# Reading a nanobody interface, one mutant at a time

The target is a bacterial Dabb family protein.

Target sequence: MLEHIVLFRFKPETTAYTKQKIVEDLLALKGKVPSIIDISAGPNFSDRNQGYEYGLVVRFADRQGLDSYQVHPDHQHIVHDLIRPSLADILAVDYEFPN

Starting binder, a nanobody, with both chains numbered sequentially from their first residue: QVQLVESGGGPVEAGGSLRLSCAASGRGVNLYDLAWFRQAPGKEREFLSVLDSFNGQASIADSVKGRFTMSRDPAKITVYLQMNGLKPEDTAVYYCAALEYYTYDEPYTEEHVDDWGQGTQVTVSS

The two are predicted to dock like this:
């Protein structure tokens, strides 16, 4: 099992509409990317957020599942059209754990 | 705002190999695509390769395909250019470059680069 965790810090000009659209489109990947076991995303309400306003967690069976997700056309479309123009910073945590 | 430090250049004999390194740091560095360019004497900078920061795939220029490969060390924001079968024509200053915004619409050029390293000299003797 592999957890892929991503935290987003948005540019000041990124609208709430755009943030919500990113979350909705990422969650919709569950039905489009076969390697996704589970996916969740939402606003970060922690006082210790360090400006990372949103989080994403995606679970895969293994490293191959993550690699296929990262190159998947539907994921690349979201990255290119929404994520790259909207983010000031990104932090990713990837770890494996026993089945 | 990304800082880029190249290393690994130097003299090498024709047919030899070198591995160049570029260490990247700074605010938002995880959003940048990292690339290699080179500039031979009297010529414009030439694109060699880029590594997509989101999917990890490398694109290699046709002129060096099969001889040069690009890779990344995920533990450090460091990219490598492995250069094999070096020729005297490969003599150049090699630059690491950072591209913040990846809206692909044509070949990678100097105009797409947000930040440059200082460069490292590669000299291939016959």
């Amino acid at each position: 099992m592999l957890e892929h965790i991503v935290l987003f810090r948005f540019k000041p000009e990124t609208t709430a509409y755009t943030k919500q659209k990113i979350v909705e489109d990422l969650l919709a990947l569950k039905g489009k990317v076969p390697s996704i076991i589970d996916i969740s995303a939402g606003p970060n309400f922690s006082d210790r957020n360090q400006g990372y306003e949103y989080g994403l967690v995606v679970r895969f069976a293994d490293r191959q599942g993550l690699d296929s997700y990262q190159v998947h056309p539907d994921h690349q479309h979201i990255v290119h059209d929404l994520i790259r123009p909207s983010l000031a910073d990104i932090l990713a945590v990837d770890y494996e754990f026993p089945n | 705002q990304v800082q880029l430090v190249e290393s690994g250049g130097g003299p090498v004999e024709a047919g030899g190999s070198l591995r160049l390194s570029c260490a990247a740091s700074g605010r938002g560095v995880n959003l940048y695509d990292l690339a290699w360019f080179r500039q031979a004497p009297g010529k414009e900078r030439e694109f060699l390769s880029v590594l997509d920061s989101f999917n990890g795939q490398a694109s290699i220029a046709d002129s060096v395909k099969g001889r040069f490969t690009m890779s990344r060390d995920p533990a450090k924001i460091t990219v490598y250019l492995q250069m094999n079968g070096l020729k005297p024509e490969d003599t150049a200053v090699y630059y690491c470059a950072a591209l913040e915004y990846y809206t692909y619409d044509e070949p990678y050029t100097e105009e797409h680069v947000d930040d440059w390293g200082q460069g490292t000299q590669v000299t291939v003797s016959s």

Every structure and every binding outcome described here is inferred by computation; none has been measured.

## Ser53 to Asn, Asn55 to Arg, Tyr102 to Leu

In the starting design, the first parent, Ser53 and Asn55 sit in CDR2 and Tyr102 in CDR3. Ser53 only grazes the target's Arg84, Asn55 lies against the target's Gln70 and Val71, and Tyr102 uses its backbone to hydrogen-bond the target's His80. Does changing them to Asn, Arg and Leu compromise recognition of the target?

Yes, recognition is predicted to be badly compromised, and the parent stays. The model finds no reliable placement for the mutant, so there are no new contacts to read. One plausible factor is Arg55, a long, charged side chain where a smaller one had rested on Val71.

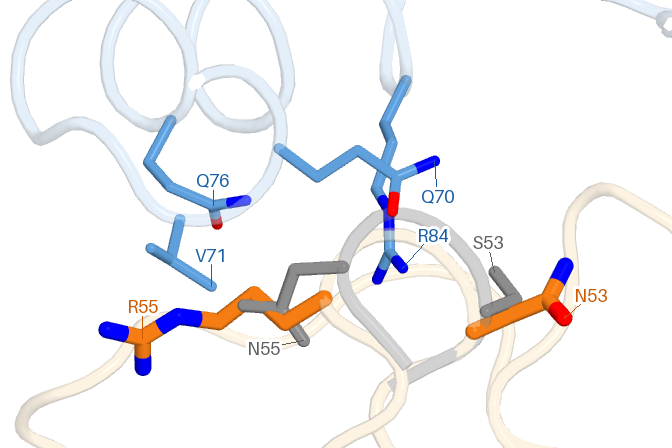
Asn55 to Arg and Ser53 to Asn beside the target's Gln70, Val71, Gln76 and Arg84, with old side chains in gray, new ones in orange and target residues in blue. In every panel, a dashed line is a polar contact in that particular model; the discussion ignores those that don't recur across predictions.

## Asn55 to Asp, Tyr101 to Pro, Tyr102 to Lys

The parent still has Asn55 against the target's Gln70 and Val71, and the backbone of Tyr102 bonded to His80. Its neighbor in CDR3, Tyr101, makes only light contact with the target's Arg84 and Pro85. If Asp, Pro and Lys went in at these positions, would you call the result a stronger or weaker binder?

Neither: it is predicted to be comparable, so the parent is kept. Asp55 still rests on Gln70 and gains a hydrogen bond to the target's Gln76, while Pro101 packs against Arg84. Lys102, however, loses the backbone bond to His80. Gains and losses may roughly cancel.

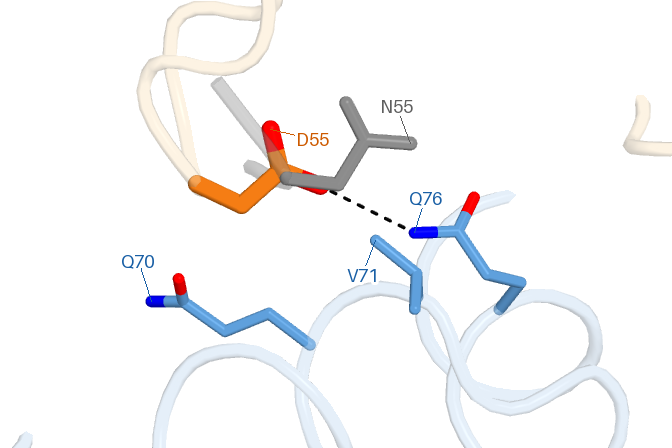
Asn55 to Asp, near the target's Gln70, Val71 and Gln76.

## Phe54 to Gly, Glu100 to Arg, Tyr101 to Arg

Phe54, in CDR2, packs its ring among the target's Val79, Ile83, Arg84 and Ile90. In CDR3, Glu100 and Tyr101 both lightly touch Arg84. Would the variant with Gly54, Arg100 and Arg101 outcompete the parent for the target?

No, plausibly it would lose by a wide margin, and the parent remains. No dependable pose emerges from the model. Gly54 has no side chain to replace the ring's packing, which probably matters, though two new positive charges near Arg84 could also hurt.

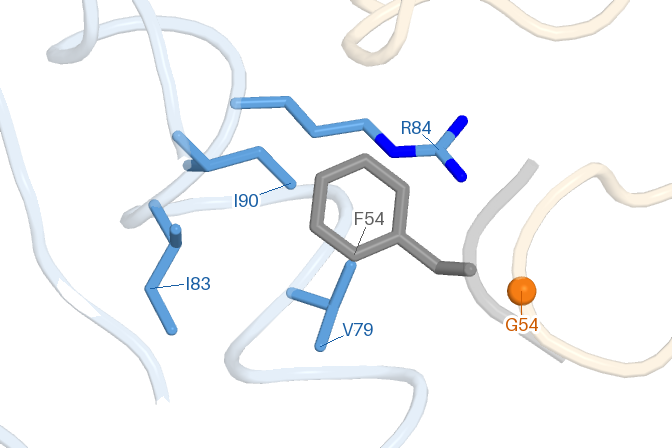
Phe54 to Gly, with the target's Val79, Ile83, Arg84 and Ile90.

## Leu31 to His, Tyr101 to Leu, Tyr102 to Trp

Leu31, in CDR1, packs along a stretch of the target running from Leu87 through Ala88 and Asp89 to Ile90. Tyr101 and Tyr102 are as before, the first a light contact and the second a backbone bond to His80. Would His31, Leu101 and Trp102 strengthen how the binder grips the target?

No, the grip is predicted to be far weaker, and the parent carries on. The modelled complex is too uncertain to show what replaces the old contacts. His is more polar than Leu, so it may be a poorer match for the greasy side chains of Leu87 and Ile90.

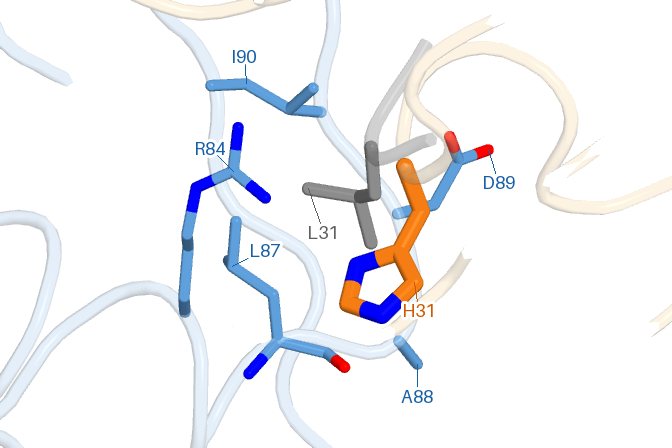
Leu31 to His, facing the target's Arg84, Leu87, Ala88, Asp89 and Ile90.

## Ser53 to Thr, Phe54 to Val, Gln57 to Gly

All three positions are in CDR2. Ser53 grazes the target's Arg84, Phe54 fills the space among Val79, Ile83, Arg84 and Ile90, and Gln57 packs on Val71. Is the variant with Thr53, Val54 and Gly57 predicted to bind the target more strongly?

No, it appears to bind more weakly, so the parent is unchanged. Again the model cannot settle on a pose. Val54 is still greasy but smaller than Phe and lacks its ring, so it would be expected to cover less of the target.

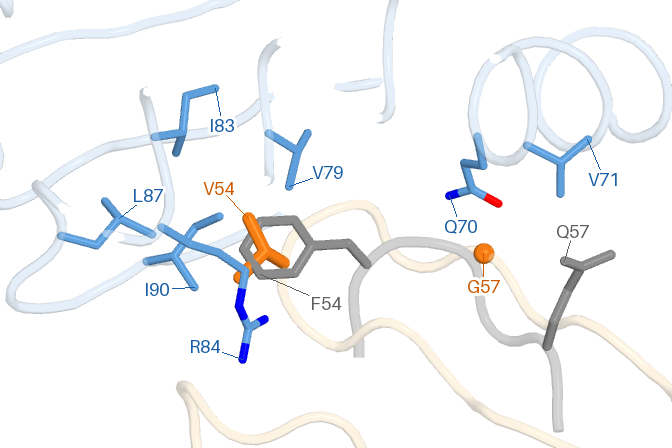
Phe54 to Val and Gln57 to Gly, near the target's Gln70, Val71, Val79, Ile83, Arg84, Leu87 and Ile90.

## Gly28 to Leu, Phe54 to Tyr, Tyr102 to Gln

Gly28, in CDR1, brushes the target's Ala88 and Asp89. Phe54 keeps its packing with Val79, Ile83, Arg84 and Ile90, and Tyr102 its backbone bond to His80. Does putting Leu, Tyr and Gln here compromise recognition of the target?

Yes, severely, according to the prediction, and the parent stands. The mutant has no trustworthy modelled contacts. Tyr54 keeps an aromatic ring but adds a polar hydroxyl, which may sit badly beside Val79 and Ile90; the bulk of Leu28 is another possible cause.

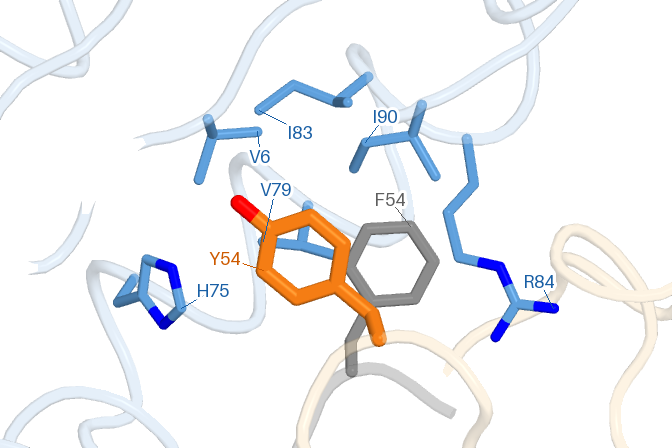
Phe54 to Tyr, with the target's Val6, His75, Val79, Ile83, Arg84 and Ile90.

## Asn55 to Ser, Leu99 to Val, Pro107 to Glu

Asn55 rests on the target's Gln70 and Val71. Leu99 and Pro107, both in CDR3, have no lasting contact with the target. If Ser, Val and Glu replaced them, would you call the result a stronger or weaker binder?

Stronger, by prediction, and this mutant becomes the new parent. Ser55 touches Gln70, Val71 and Gln76 only lightly, and positions 99 and 107 remain out of contact. Elsewhere, the binder's Asp52 gains a hydrogen bond to His80, and its Arg27 no longer crowds the like-charged Arg9 of the target. Yet the Asp55 mutant showed both of those shifts without improving, so the contacts do not explain this gain.

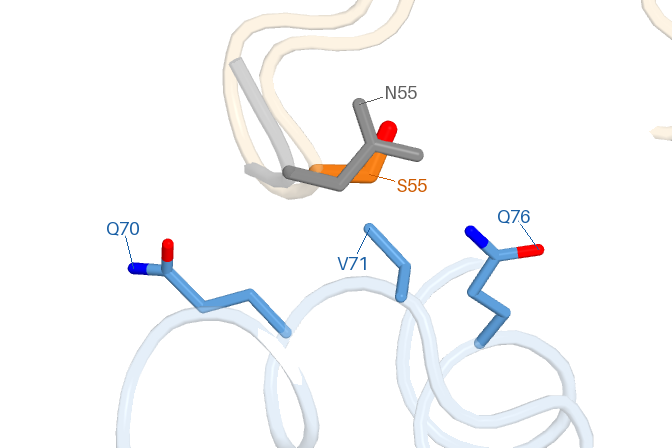
Asn55 to Ser, near the target's Gln70, Val71 and Gln76.

## Ser53 to Arg, Tyr102 to Thr, Glu106 to Asp

In the new parent, Ser53 still grazes the target's Arg84. Tyr102 no longer has a steady contact, and Glu106, also in CDR3, has none either. Would the variant with Arg53, Thr102 and Asp106 outcompete the parent for the target?

Yes, plausibly it would, and it takes over as parent. None of the three new side chains forms a steady contact with the target, so the modelled interface gives no reason for the predicted gain. The edits arrive together, and the credit cannot be divided among them.

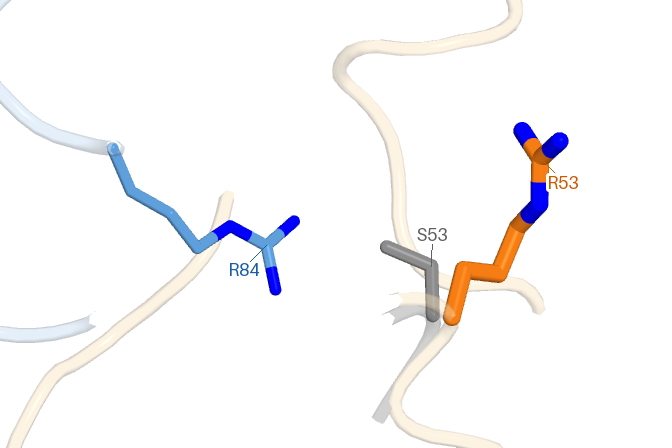
Ser53 to Arg, near the target's Arg84.

## Ser55 to Leu, Gln57 to Glu, Tyr101 to Gln

Ser55 lightly touches the target's Gln70, Val71 and Gln76. Gln57 packs on Val71 and hydrogen-bonds Gln76. Tyr101 has become a fuller contact than it was in the starting design, packing on His80 and Arg84 and hydrogen-bonding His80. Would Leu55, Glu57 and Gln101 strengthen how the binder grips the target?

No, the change is predicted to weaken the grip greatly, and the parent is retained. No clear pose is available for comparison. Gln101 has no aromatic ring, so Tyr101's packing would probably be reduced, though either of the other edits may contribute.

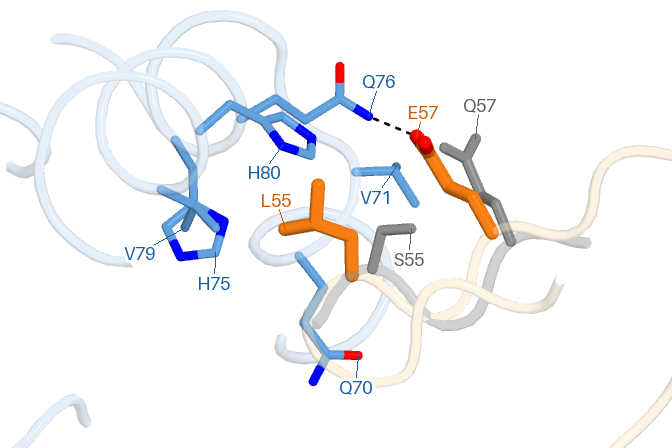
Ser55 to Leu and Gln57 to Glu, near the target's Gln70, Val71, His75, Gln76, Val79 and His80.

## Asn30 to Gly, Ser55 to Thr, Asp106 to Glu

Asn30, in CDR1, uses its side chain to hydrogen-bond the backbone of the target's Ile90, and also packs there. Ser55 is a light contact with Gln70, Val71 and Gln76, while Asp106 makes none that lasts. Is the variant with Gly30, Thr55 and Glu106 predicted to bind the target more strongly?

No, it appears to bind much more weakly, so the parent stays in place. Its position on the target cannot be modelled with confidence. Gly30 has no side chain with which to make the bond to Ile90, a likely part of the loss.

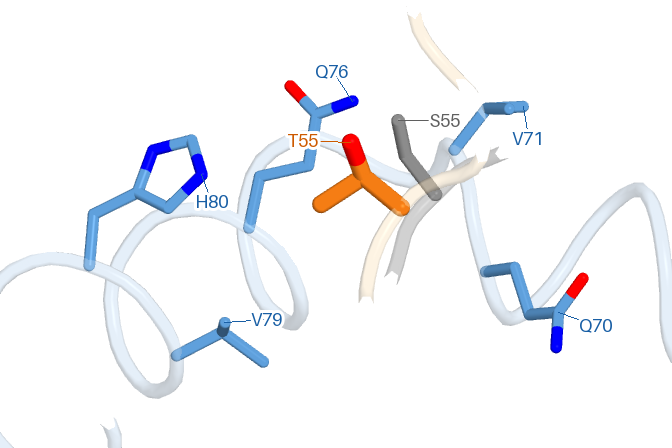
Ser55 to Thr, with the target's Gln70, Val71, Gln76, Val79 and His80.

## Leu31 to Arg, Ser55 to Leu, Tyr101 to Phe

Leu31 now does two jobs: its backbone hydrogen-bonds the target's Arg84, and its side chain packs on Leu87, Ala88 and Asp89. Ser55 touches lightly, and Tyr101 packs on His80 and Arg84 while bonding to His80. Does changing them to Arg, Leu and Phe compromise recognition of the target?

Yes, recognition is expected to suffer heavily, and the parent is kept. The mutant's contacts cannot be resolved. Arg31 would bring a positive charge close to the target's own Arg84, which probably disfavors binding, but Phe101 also lacks the hydroxyl of Tyr.

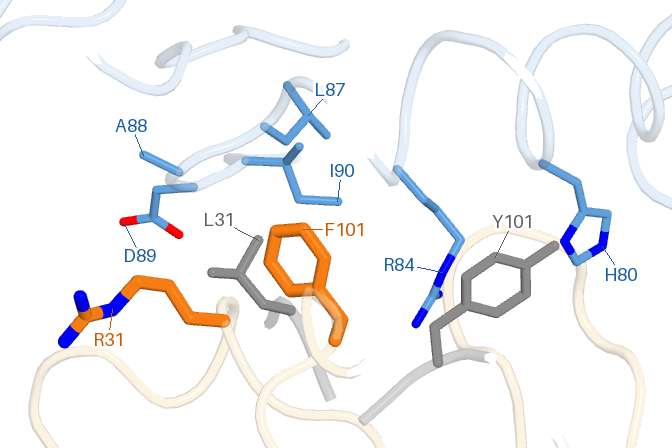
Leu31 to Arg and Tyr101 to Phe, near the target's His80, Arg84, Leu87, Ala88, Asp89 and Ile90.

## Phe54 to Tyr, Ser55 to Tyr, Tyr104 to Lys

Phe54 packs on the target's Val79, Arg84, Leu87 and Ile90. Ser55 beside it is a light touch on Gln70, Val71 and Gln76, and Tyr104, in CDR3, has no steady contact. If Tyr, Tyr and Lys were placed here, would you call the result a stronger or weaker binder?

Weaker, and by a large predicted margin; the parent does not change. The model offers no firm view of the new side chains. Tyr55 is far larger than Ser, so crowding against the target is a reasonable suspicion.

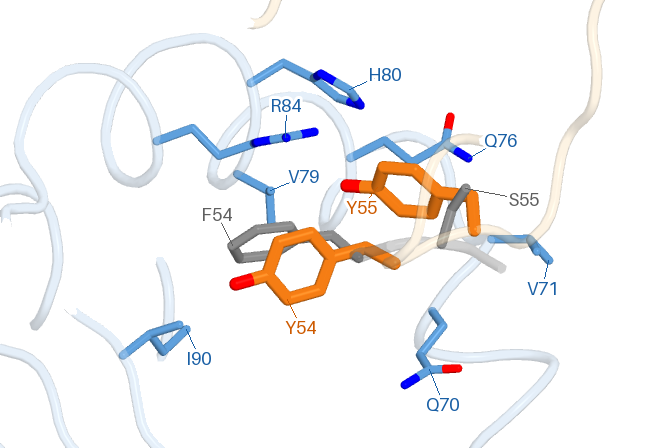
Phe54 to Tyr and Ser55 to Tyr, near the target's Gln70, Val71, Gln76, Val79, His80, Arg84 and Ile90.

## Asn30 to Asp, Phe54 to Arg, Tyr101 to Val

Asn30 holds the backbone of the target's Ile90, Phe54 packs on Val79, Arg84, Leu87 and Ile90, and Tyr101 engages His80 and Arg84. Would the variant with Asp30, Arg54 and Val101 outcompete the parent for the target?

No, plausibly it would lose badly, leaving the parent as it was. Three working contacts are altered at once, and no convincing pose results. Arg54 would exchange a greasy ring for a positive charge near the target's Arg84, a likely source of trouble.

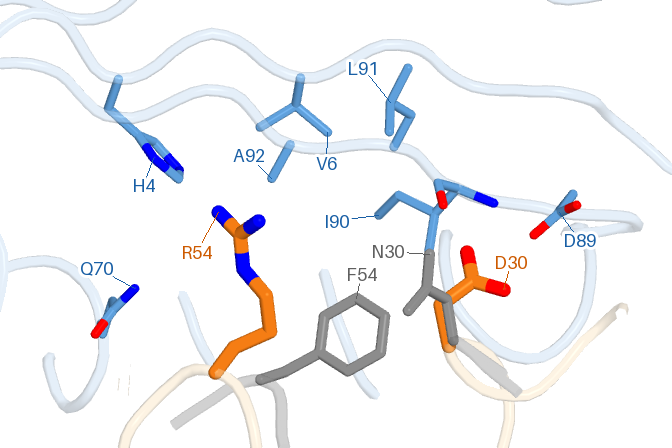
Phe54 to Arg and Asn30 to Asp, with the variant laid onto the earlier design's pose, near the target's His4, Val6, Gln70, Asp89, Ile90, Leu91 and Ala92.

## Asp52 to Tyr, Ser55 to Leu, Gln57 to Ser

Asp52, in CDR2, forms a salt bridge with the target's Arg84. Ser55 grazes Gln70, Val71 and Gln76, and Gln57 packs on Val71 while hydrogen-bonding Gln76. Would Tyr52, Leu55 and Ser57 strengthen how the binder grips the target?

No, the grip is predicted to be much weaker, and the parent survives. The model leaves the new arrangement unresolved. Ser57 is shorter than Gln and may not reach both Val71 and Gln76, but the other two edits are equally open to suspicion.

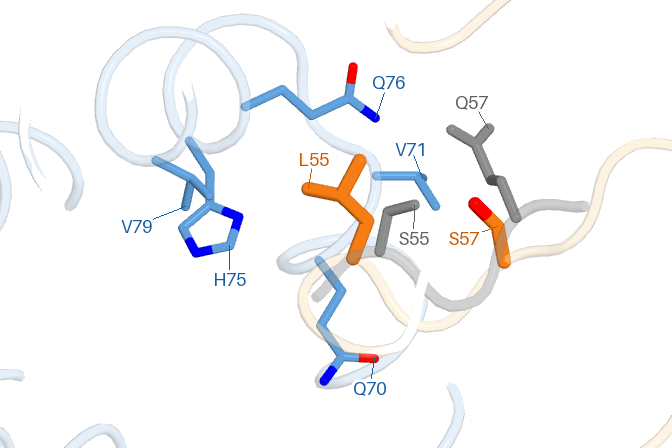
Ser55 to Leu and Gln57 to Ser, near the target's Gln70, Val71, His75, Gln76 and Val79.

## Asp33 to Gly, Phe54 to Tyr, Ser55 to Pro

Asp33, in CDR1, makes its own salt bridge with the target's Arg84, alongside that of Asp52. Phe54 packs on Val79, Arg84, Leu87 and Ile90, with Ser55 touching lightly next to it. Is the variant with Gly33, Tyr54 and Pro55 predicted to bind the target more strongly?

No, it appears far weaker, and the parent goes forward. There is no dependable interface to inspect. Gly33 removes a negative charge that had been paired with Arg84, which probably costs binding.

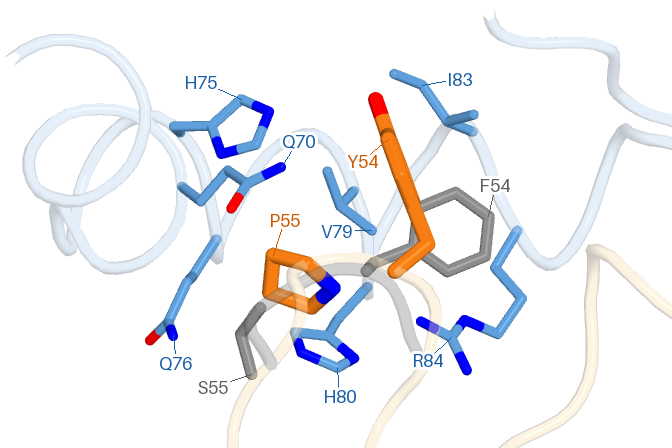
Phe54 to Tyr and Ser55 to Pro, near the target's Gln70, His75, Gln76, Val79, His80, Ile83 and Arg84.

## Leu31 to Val, Asp52 to Val, Phe54 to Glu

Leu31 packs on the target's Leu87, Ala88 and Asp89, and its backbone bonds to Arg84. Asp52 makes a salt bridge with that same Arg84, and Phe54 fills the greasy patch around Val79, Leu87 and Ile90. Does swapping in Val, Val and Glu compromise recognition of the target?

Yes, to a large degree by prediction, so the parent is still the one to beat. The mutant cannot be placed with confidence. Glu54 would set a charge among greasy target side chains, a probable mismatch.

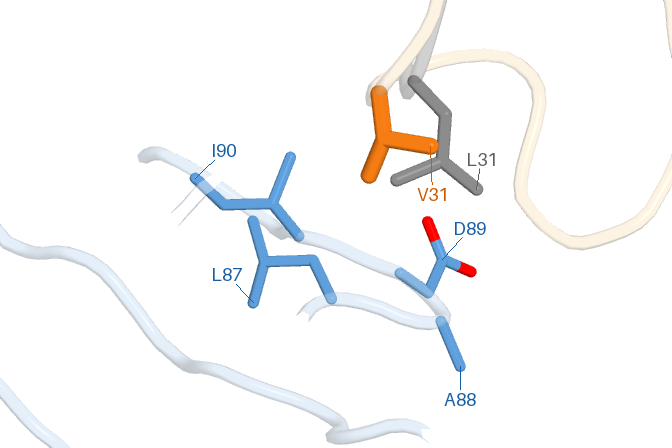
Leu31 to Val, near the target's Leu87, Ala88, Asp89 and Ile90.

## Asp52 to Asn, Ala58 to Thr, Asp114 to Val

Asp52 is salt-bridged to the target's Arg84. Ala58, in CDR2, and Asp114, in CDR3, have no steady contact. If Asn, Thr and Val were introduced, would you call the result a stronger or weaker binder?

Stronger, by prediction, and the mutant becomes the parent. Asn52 now only grazes Arg84, and Gln57 loses its hydrogen bond to Gln76. In exchange, the binder's Tyr104 packs on His80 and hydrogen-bonds the target's Asp81. Those new contacts may offset the lost ones, while Asp33 still pairs with Arg84.

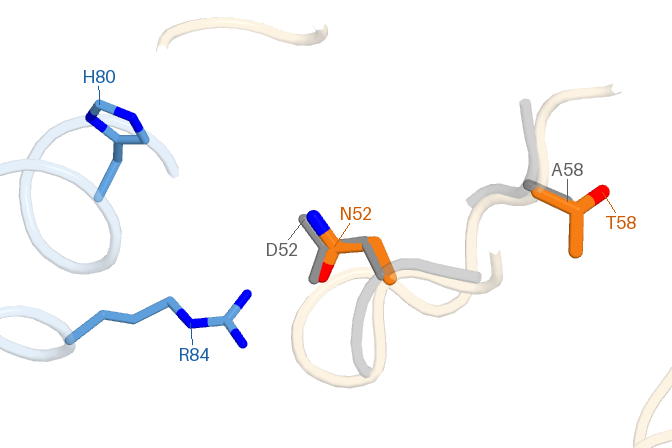
Asp52 to Asn and Ala58 to Thr, near the target's His80 and Arg84.

## Asn30 to Leu, Tyr32 to Phe, Thr102 to Asn

Asn30 hydrogen-bonds the backbone of the target's Ile90 through its side chain. Tyr32, in CDR1, lightly touches Arg84, and Thr102 bonds to His80 through its backbone. Would the variant with Leu30, Phe32 and Asn102 outcompete the parent for the target?

No, plausibly it would lose by a large margin, and the parent stays. Leu30 barely meets Ile90, Phe32 touches Arg84 as lightly as Tyr did, and Asn102 keeps only slight contact with His80. Gln57 regains its bond to Gln76, evidently without compensating. Leu's side chain cannot hydrogen-bond, which probably explains part of the loss.

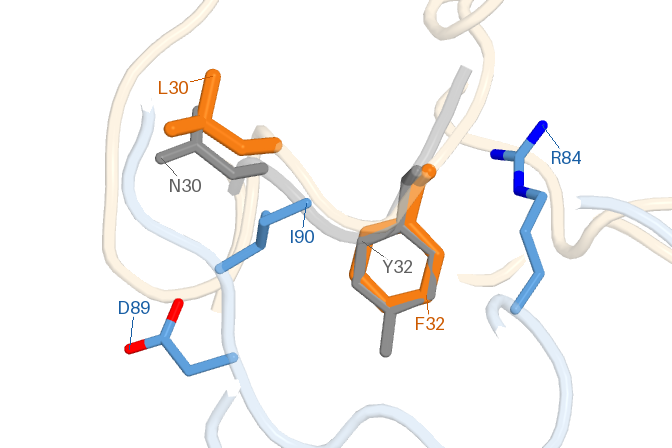
Asn30 to Leu and Tyr32 to Phe, near the target's Arg84, Asp89 and Ile90.

## The best design

The best design overall is the parent from that last comparison, carrying Asn52, Arg53, Ser55, Thr58, Val99, Thr102, Asp106, Glu107 and Val114. It is predicted to be far better than the starting design, though its modelled interface earns only moderate confidence.

Final sequence: QVQLVESGGGPVEAGGSLRLSCAASGRGVNLYDLAWFRQAPGKEREFLSVLNRFSGQTSIADSVKGRFTMSRDPAKITVYLQMNGLKPEDTAVYYCAAVEYTTYDDEYTEEHVVDWGQGTQVTVSS

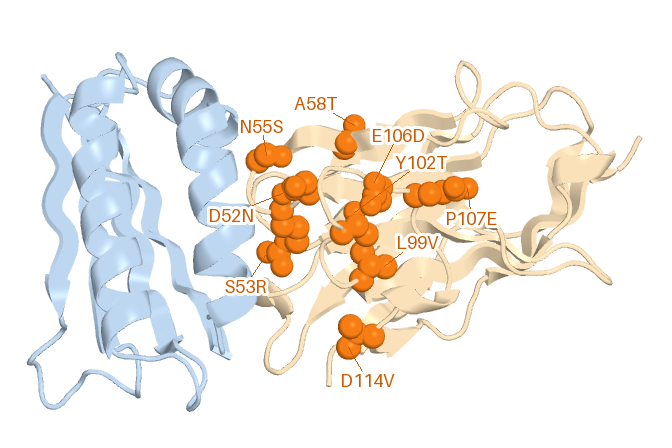
The whole final complex, with the target in pale blue, the binder in pale orange and the side chains that differ from the start shown as orange spheres.

## What this target wants from a binder

The predictions favor a greasy aromatic ring at binder position 54, facing the target's Val79, Arg84, Leu87 and Ile90. Gly, Val, Tyr, Arg and Glu all appear there only in losing mutants, though always with other edits. Leu31 suits the neighboring stretch from Leu87 to Asp89; His, Arg and Val fare no better.

Position 30 seems to need a side chain that can hydrogen-bond the backbone of Ile90, as Asn does. Asp33 offers a negative charge to Arg84. A second one at position 52 looks dispensable, since Asn52 is part of a winning mutant, but Tyr and Val there accompany losses.

At position 55, small Ser is favored and Asp roughly matches the original Asn. Arg, Leu, Tyr, Pro and even Thr belong to losing mutants, so size alone may not be the rule. Gln57 is best left alone. In CDR3, Tyr101 and Tyr104 serve the area around His80, and position 102 contributes through its backbone, with Thr the favored side chain.

The predictions advise against putting polar or charged groups in the greasy patch, or adding positive charge close to Arg84 without care: Arg53 is tolerated, but it makes no steady contact. Several edits in the winning mutants never touch the target, and their separate effects remain unknown.